Researcher: The target is the Gcp-like domain-containing protein from Candidatus Levybacteria: MNRLYIDTRDNKKIVVRLNKDRKIFEAVSVASIQKAQATLPLIEKVLKKAKLEIGNIHEIDIEKGPGSFTGLRVGISIANALSFAGLVRVNGRKIGKIEEPRY

The starting nanobody, numbered sequentially, is: EVQLVESGGGLVQPGGSLRLSCAASGRYFNFLVEGWFRQAPGKGRELVASIFDLLKKPYYPDSVEGRFTISRDNAKRMVYLQMNSLRAEDTAVYYCAAFAFDGEDDAEPYWGQGTQVTVSS

Co-folded model of the target and the binder:
Amino acid sequence: MNRLYIDTRDNKKIVVRLNKDRKIFEAVSVASIQKAQATLPLIEKVLKKAKLEIGNIHEIDIEKGPGSFTGLRVGISIANALSFAGLVRVNGRKIGKIEEPRY
Amino acid sequence: EVQLVESGGGLVQPGGSLRLSCAASGRYFNFLVEGWFRQAPGKGRELVASIFDLLKKPYYPDSVEGRFTISRDNAKRMVYLQMNSLRAEDTAVYYCAAFAFDGEDDAEPYWGQGTQVTVSS
Repeated sequence: MNRLYIDTRDNKKIVVRLNKDRKIFEAVSVASIQKAQATLPLIEKVLKKAKLEIGNIHEIDIEKGPGSFTGLRVGISIANALSFAGLVRVNGRKIGKIEEPRY
Repeated sequence: EVQLVESGGGLVQPGGSLRLSCAASGRYFNFLVEGWFRQAPGKGRELVASIFDLLKKPYYPDSVEGRFTISRDNAKRMVYLQMNSLRAEDTAVYYCAAFAFDGEDDAEPYWGQGTQVTVSS
């Protein structure tokens, strides 16, 4: 099972981690503003490292808080867009269910 | 805010083709996903095609793969759905949809009003 983990709770740090059958691939960005612009490239980076495409991901685990208002909305919005497109489950919810932040 | 307007629906015979268009207007910063959904009478809304900016190719569910093609013209702010080899079960209202940032850190779904596609002899 291929699982993607995204944590944007911190106002300066973004963590993206991919678990491919017990192998872990991670990418981190620090001190970035514009978290939406930083988060998507990190996802692409871990997928490339694992030689996977987004269509190979079955679940996304997204940190919903508590944390930075702006950071949480960015990360959760990306996860929700992927669930909206019918590709993945987010936090074990059915595909198409929207996750909300806890500030 | 983003407005989406669909066009190109109509009545077509089985085996025929239609091309749906979706015009996007208004202020927006980034699209995360653009896509087409459909809803037949008495059924839930289902995805039929989508584009993610980071994906190398569009996504299609098995029910339409090989028959439907989504494409985008960024210069015209248009998204298209080419539907070939249409079947009676493709009869539905088709909606253009986008998940887009409306501000720097806000993203929400946007839907068009829908266009009817009817496949009948």

Modeller: Every structure, gain, loss and tie here is a computational estimate rather than a measurement.

Researcher: Would L55F with A107L likely compromise the binder's hold?

Modeller: Unlikely; the predicted hold tightens. The starting design has no reliable placement, but now Phe55 in CDR2 rests on target Ile54, and Leu107 in CDR3 meets target Arg73, Ile76, Ser77 and Pro101. Larger hydrophobic side chains may anchor both loops. This becomes the template, the design that further replacements build on.

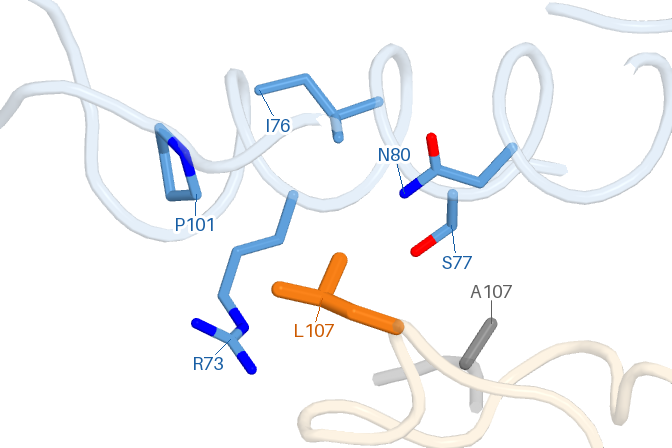
A107L is shown with the old binder overlaid on the new pose, alanine gray, leucine orange, and target Arg73, Ile76, Ser77 and Pro101 blue. Dashes in these pictures mark polar contacts in a single prediction; a bond that most other predictions lack is treated as absent in the text.

Researcher: Does S50G with F99P favour binding or disfavour it?

Modeller: It strongly disfavours predicted binding, leaving no credible pose. In the template, Ser50 hydrogen-bonds to the backbone of target Ala85, and Phe99 lies against target Asn80, Ala81 and Phe84. Losing the hydroxyl, the aromatic ring or both could be responsible.

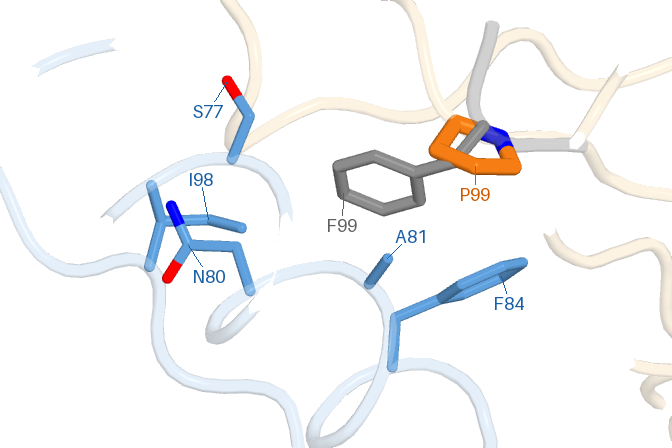
F99P is overlaid on the template's pose beside target Asn80, Ala81 and Phe84.

Researcher: Predict the effect of Y59I with A98W on complex formation.

Modeller: It is predicted to be disfavoured, and the placement becomes uncertain. Binder Tyr59 covers target Gly86 and Leu87, while binder Ala98 has no lasting contact. Isoleucine may fit that target loop poorly, or tryptophan may crowd CDR3.

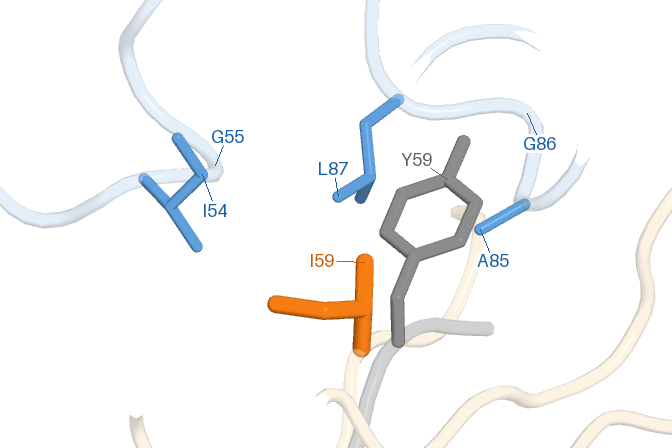
Y59I is shown near target Gly86 and Leu87.

Researcher: Tell me whether V33I with E104D improves affinity.

Modeller: No, predicted affinity drops, with no dependable pose. The template's Val33, in CDR1, nestles against target Ala81, Phe84 and Ala85, perhaps with little room to grow. Its Glu104 bonds to target Arg73 through the backbone, which aspartate could also do.

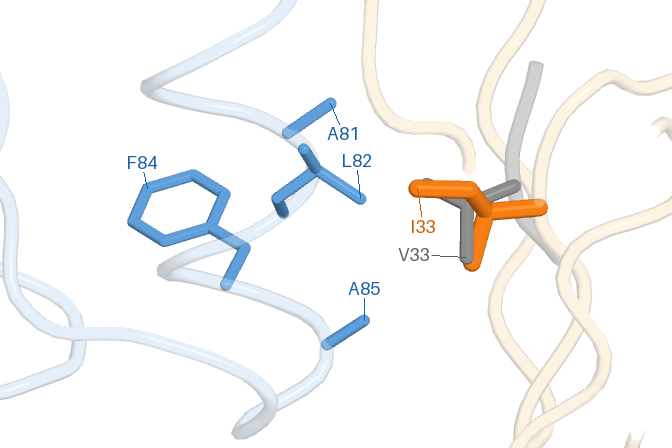
V33I is shown facing target Ala81, Phe84 and Ala85.

Researcher: Tag K57Y with D105N as better, worse or tie.

Modeller: Better, by prediction, and it becomes the template. Binder Lys57 only grazes target Glu53, whereas tyrosine lies across target Ile54, Gly55 and Leu87, a nonpolar patch that plausibly suits a ring. Binder residue 105 goes from brushing target Arg73 to a backbone hydrogen bond with it.

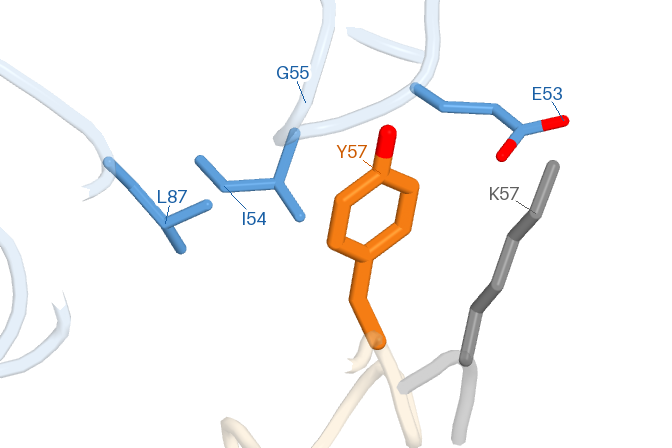
K57Y is shown with target Glu53, Ile54, Gly55 and Leu87.

Researcher: Would F52Y with E108N compromise the hold?

Modeller: Yes, the modelled hold weakens. Binder residue 52 keeps target Leu82 and adds Ala85, and E108N removes a like charge near target Glu100. Both sound helpful, but the binder loses contacts from Tyr57, Tyr59 and Leu107, suggesting a less even fit.

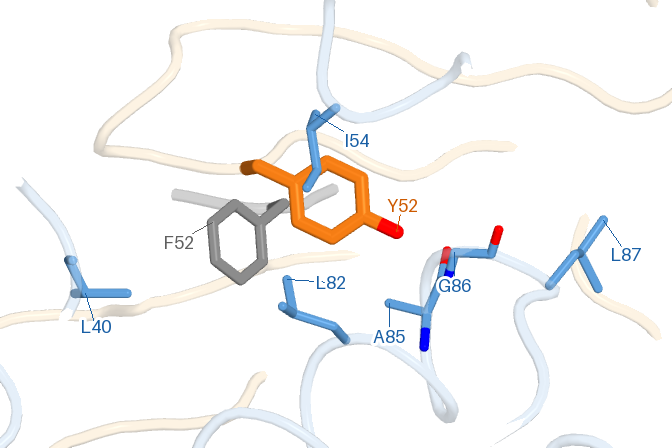
F52Y is shown beside target Leu82 and Ala85.

Researcher: Does Y59F with P109F favour binding or disfavour it?

Modeller: It disfavours computed binding. Binder residue 59 still covers target Gly86 and Leu87, and 109 still meets target Phe84. However, binder Leu107 leaves target Arg73, Ile76 and Pro101, possibly because CDR3 needs the proline's rigidity.

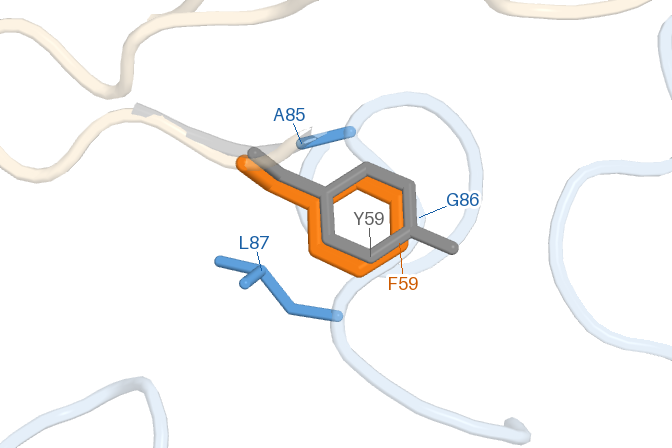
Y59F is shown against target Gly86 and Leu87.

Researcher: Predict how N105D with L107I affects complex formation.

Modeller: It is predicted to be about unaffected, so the template stays. Binder residue 105 loses its hydrogen bond to target Arg73. Binder Ile107 gives up target Ser77 and Pro101 but keeps Arg73, Ile76 and a backbone bond to Asn80, which apparently suffices.

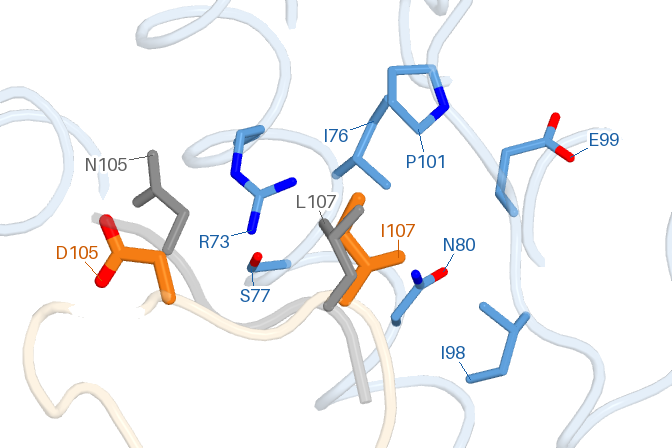
L107I and N105D are shown near target Arg73, Ile76 and Asn80.

Researcher: Does V33F with E104D improve affinity?

Modeller: No, expected affinity drops. Binder residue 33 trades target Ala81 for Phe84, and 104 loses its faint touch on target Arg73. Binder Ser50 also loses its bond to target Ala85, so the bulky ring may be displacing a neighbour.

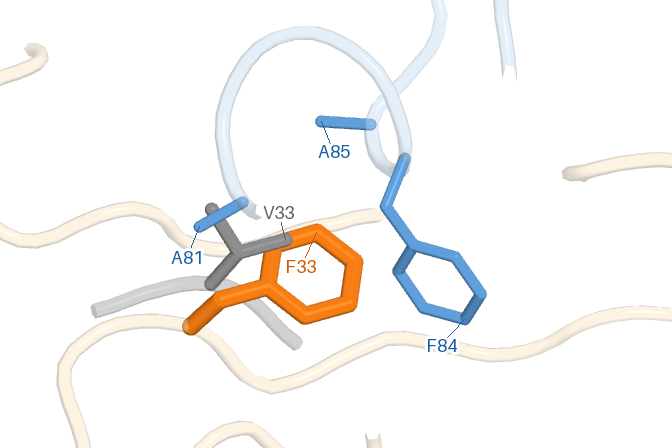
V33F is shown with target Ala81, Phe84 and Ala85.

Researcher: Is E104Y with L107M better, worse or a tie?

Modeller: A predicted tie, leaving the template unchanged. Binder Tyr104 finds no stable partner, though glutamate only skims target Arg73 anyway. Binder Met107 retains just Arg73 and Ile76 of leucine's target contacts, suggesting some freedom in hydrophobic shape.

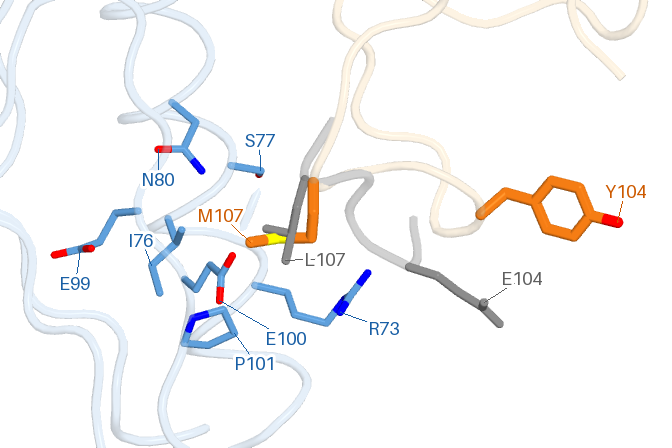
L107M and E104Y are shown near target Arg73 and Ile76.

Researcher: Would V33E with E104K compromise the hold?

Modeller: Yes, severely in the prediction, and no convincing pose remains. Glutamate would bury a charge where valine meets target Ala81 and Ala85, while lysine would bring positive charge near target Arg73. Either could hurt.

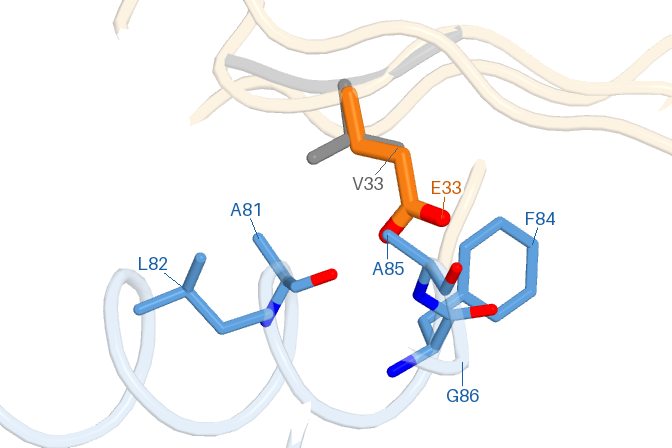
V33E is overlaid on the template's pose beside target Ala81 and Ala85.

Researcher: Does L54F with E104D favour binding or disfavour it?

Modeller: It greatly favours predicted binding, giving a new template. Binder Leu54 reaches only target Leu40; phenylalanine extends along that helix to Pro41 and Glu44, probably burying more surface. Binder Asp104 turns a glancing contact with target Arg73 into a backbone hydrogen bond, and binder Asp106 gains one to target Ser77. The round does not separate the two replacements.

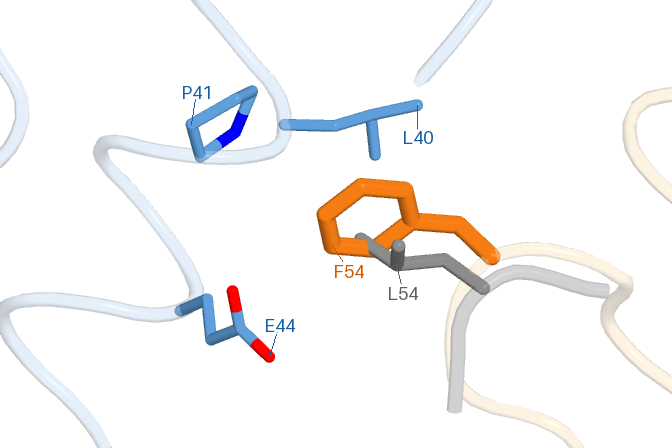
L54F is shown against target Leu40, Pro41 and Glu44.

Researcher: Predict the effect of F52I with F99V on complex formation.

Modeller: Little change is predicted, and the template stands. Binder Ile52 keeps target Leu82 while exchanging Leu40 and Ala81 for Ala85 and Leu87. Binder Val99 loses target Asn80 and Ile98 but holds Ala81 and Phe84. Smaller hydrophobic groups seem adequate here.

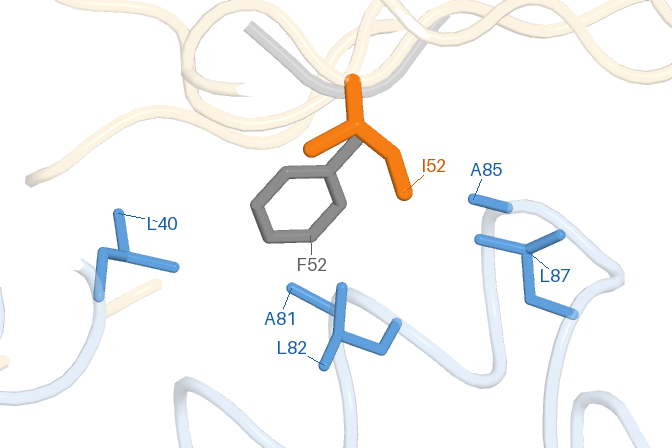
F52I is shown among target Leu40, Leu82, Ala85 and Leu87.

Researcher: Tell me whether S50V with F99E improves affinity.

Modeller: No, predicted affinity falls sharply, without a trustworthy placement. Valine cannot make serine's hydrogen bond to target Ala85, and glutamate puts charge where phenylalanine meets target Ala81, Phe84 and Ile98. Both are plausible costs.

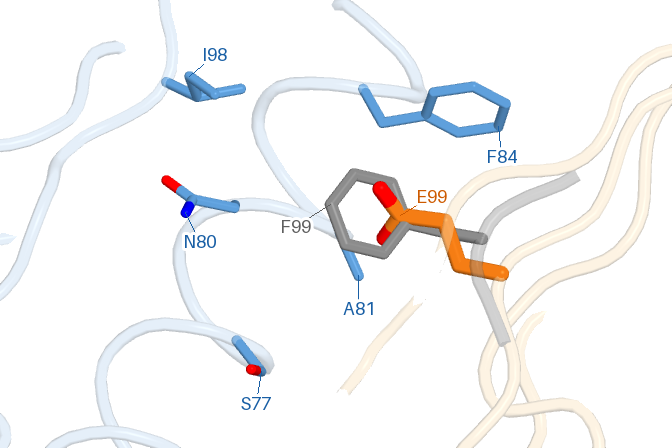
F99E is shown near target Ala81, Phe84 and Ile98.

Researcher: Tag Y57N with F99G as better, worse or tie.

Modeller: Worse, as modelled. Binder Asn57 leaves target Ile54, Gly55 and Leu87, merely brushing Glu53, and binder Gly99 keeps none of phenylalanine's packing. Binder Phe55 also sheds contacts, so the loosening seems to spread.

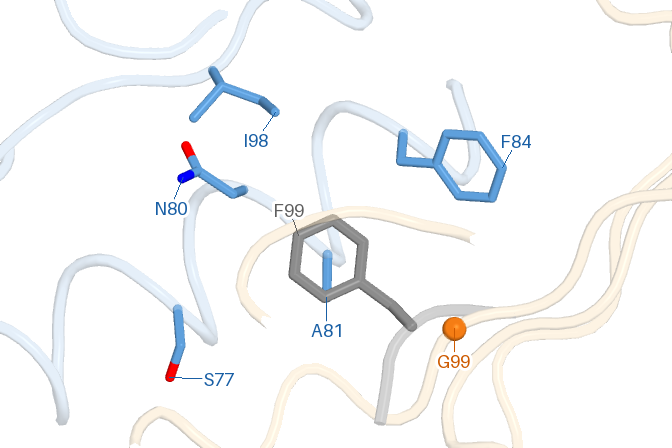
F99G is shown with target Asn80, Ala81, Phe84 and Ile98.

Researcher: Would F55V with D106N compromise the hold?

Modeller: Yes, the predicted hold weakens greatly and the binder shifts. Its Phe55 spans target Leu40, Ile43, Glu44, Leu47 and Ile54; valine, probably too small for that patch, meets Leu87 instead. Binder residue 106 loses its backbone bond to target Ser77 and just grazes Lys35.

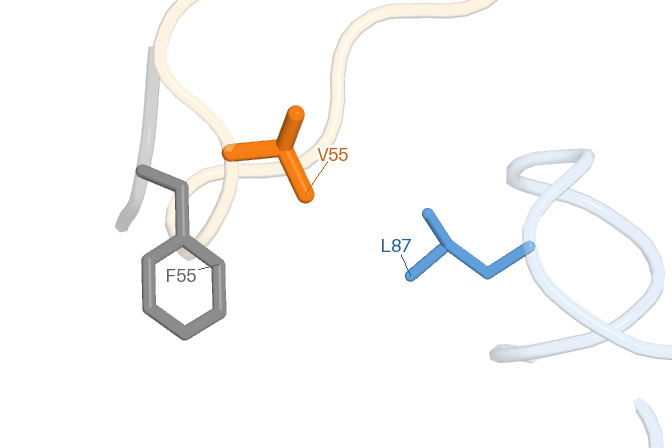
F55V is shown near target Leu87, with the old binder overlaid on the new pose.

Researcher: Does Y57H with D106G favour binding or disfavour it?

Modeller: Neither, the prediction suggests, so the template stays. Binder His57 loses target Gly55 but still lays a ring on Ile54 and Leu87. Binder Gly106 preserves the backbone bond to target Ser77, which needs no side chain.

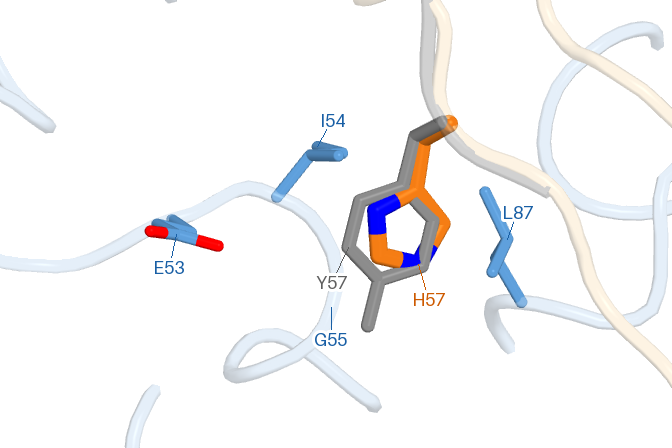
Y57H is shown beside target Ile54, Gly55 and Leu87.

Researcher: Predict how S50M with F55V affects complex formation.

Modeller: It is predicted to be strongly disfavoured, with no settled pose. Methionine replaces a small hydrogen-bond donor beside target Ala85, and valine removes the ring lying between target Leu40 and Ile54. Crowding and lost packing may combine.

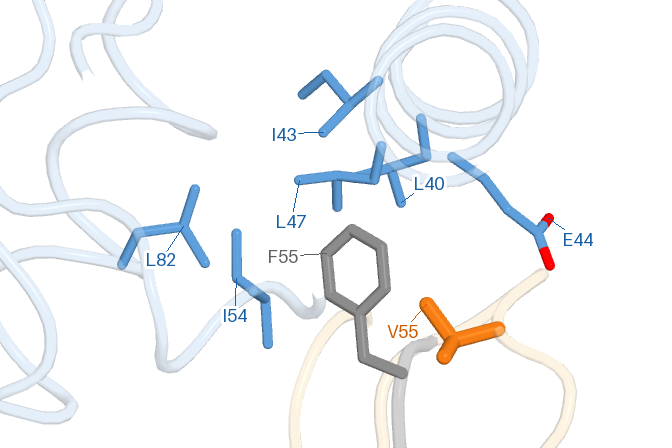
F55V is shown with target Leu40, Ile43, Leu47 and Ile54.

Researcher: Which design comes out best overall?

Modeller: The template carrying L54F, L55F, K57Y, E104D, D105N and A107L, which has a confident modelled interface and is predicted to bind far better than the start: EVQLVESGGGLVQPGGSLRLSCAASGRYFNFLVEGWFRQAPGKGRELVASIFDFFKYPYYPDSVEGRFTISRDNAKRMVYLQMNSLRAEDTAVYYCAAFAFDGDNDLEPYWGQGTQVTVSS

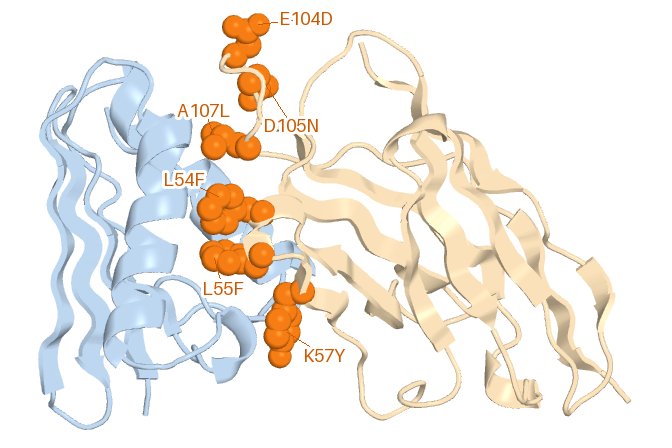
The final complex shows the target in pale blue, the binder in pale orange and the replaced side chains as orange spheres.

Researcher: What does this target want from a binder?

Modeller: The predictions favour broad hydrophobic coverage of its helices, although paired replacements make each position's role an inference. In CDR2, they favour phenylalanines at 54 and 55 against the target helix from Leu40 to Leu47, and rings at 57 and 59 around target Leu87. Beside target Ala85, they prefer the binder's compact Val33 and hydrogen-bonding Ser50.

Binder positions 52, 99 and 107 appear to need hydrophobic side chains, with some latitude in shape, facing target Leu82, Phe84 and Ile76 respectively. Binder residues 104 to 106 supply hydrogen bonds to target Arg73 and Ser77, largely through the backbone.

On the binder, the predictions argue against bulk or charge at 33, replacing Ser50, shrinking Phe55, and glycine, proline or glutamate at 99.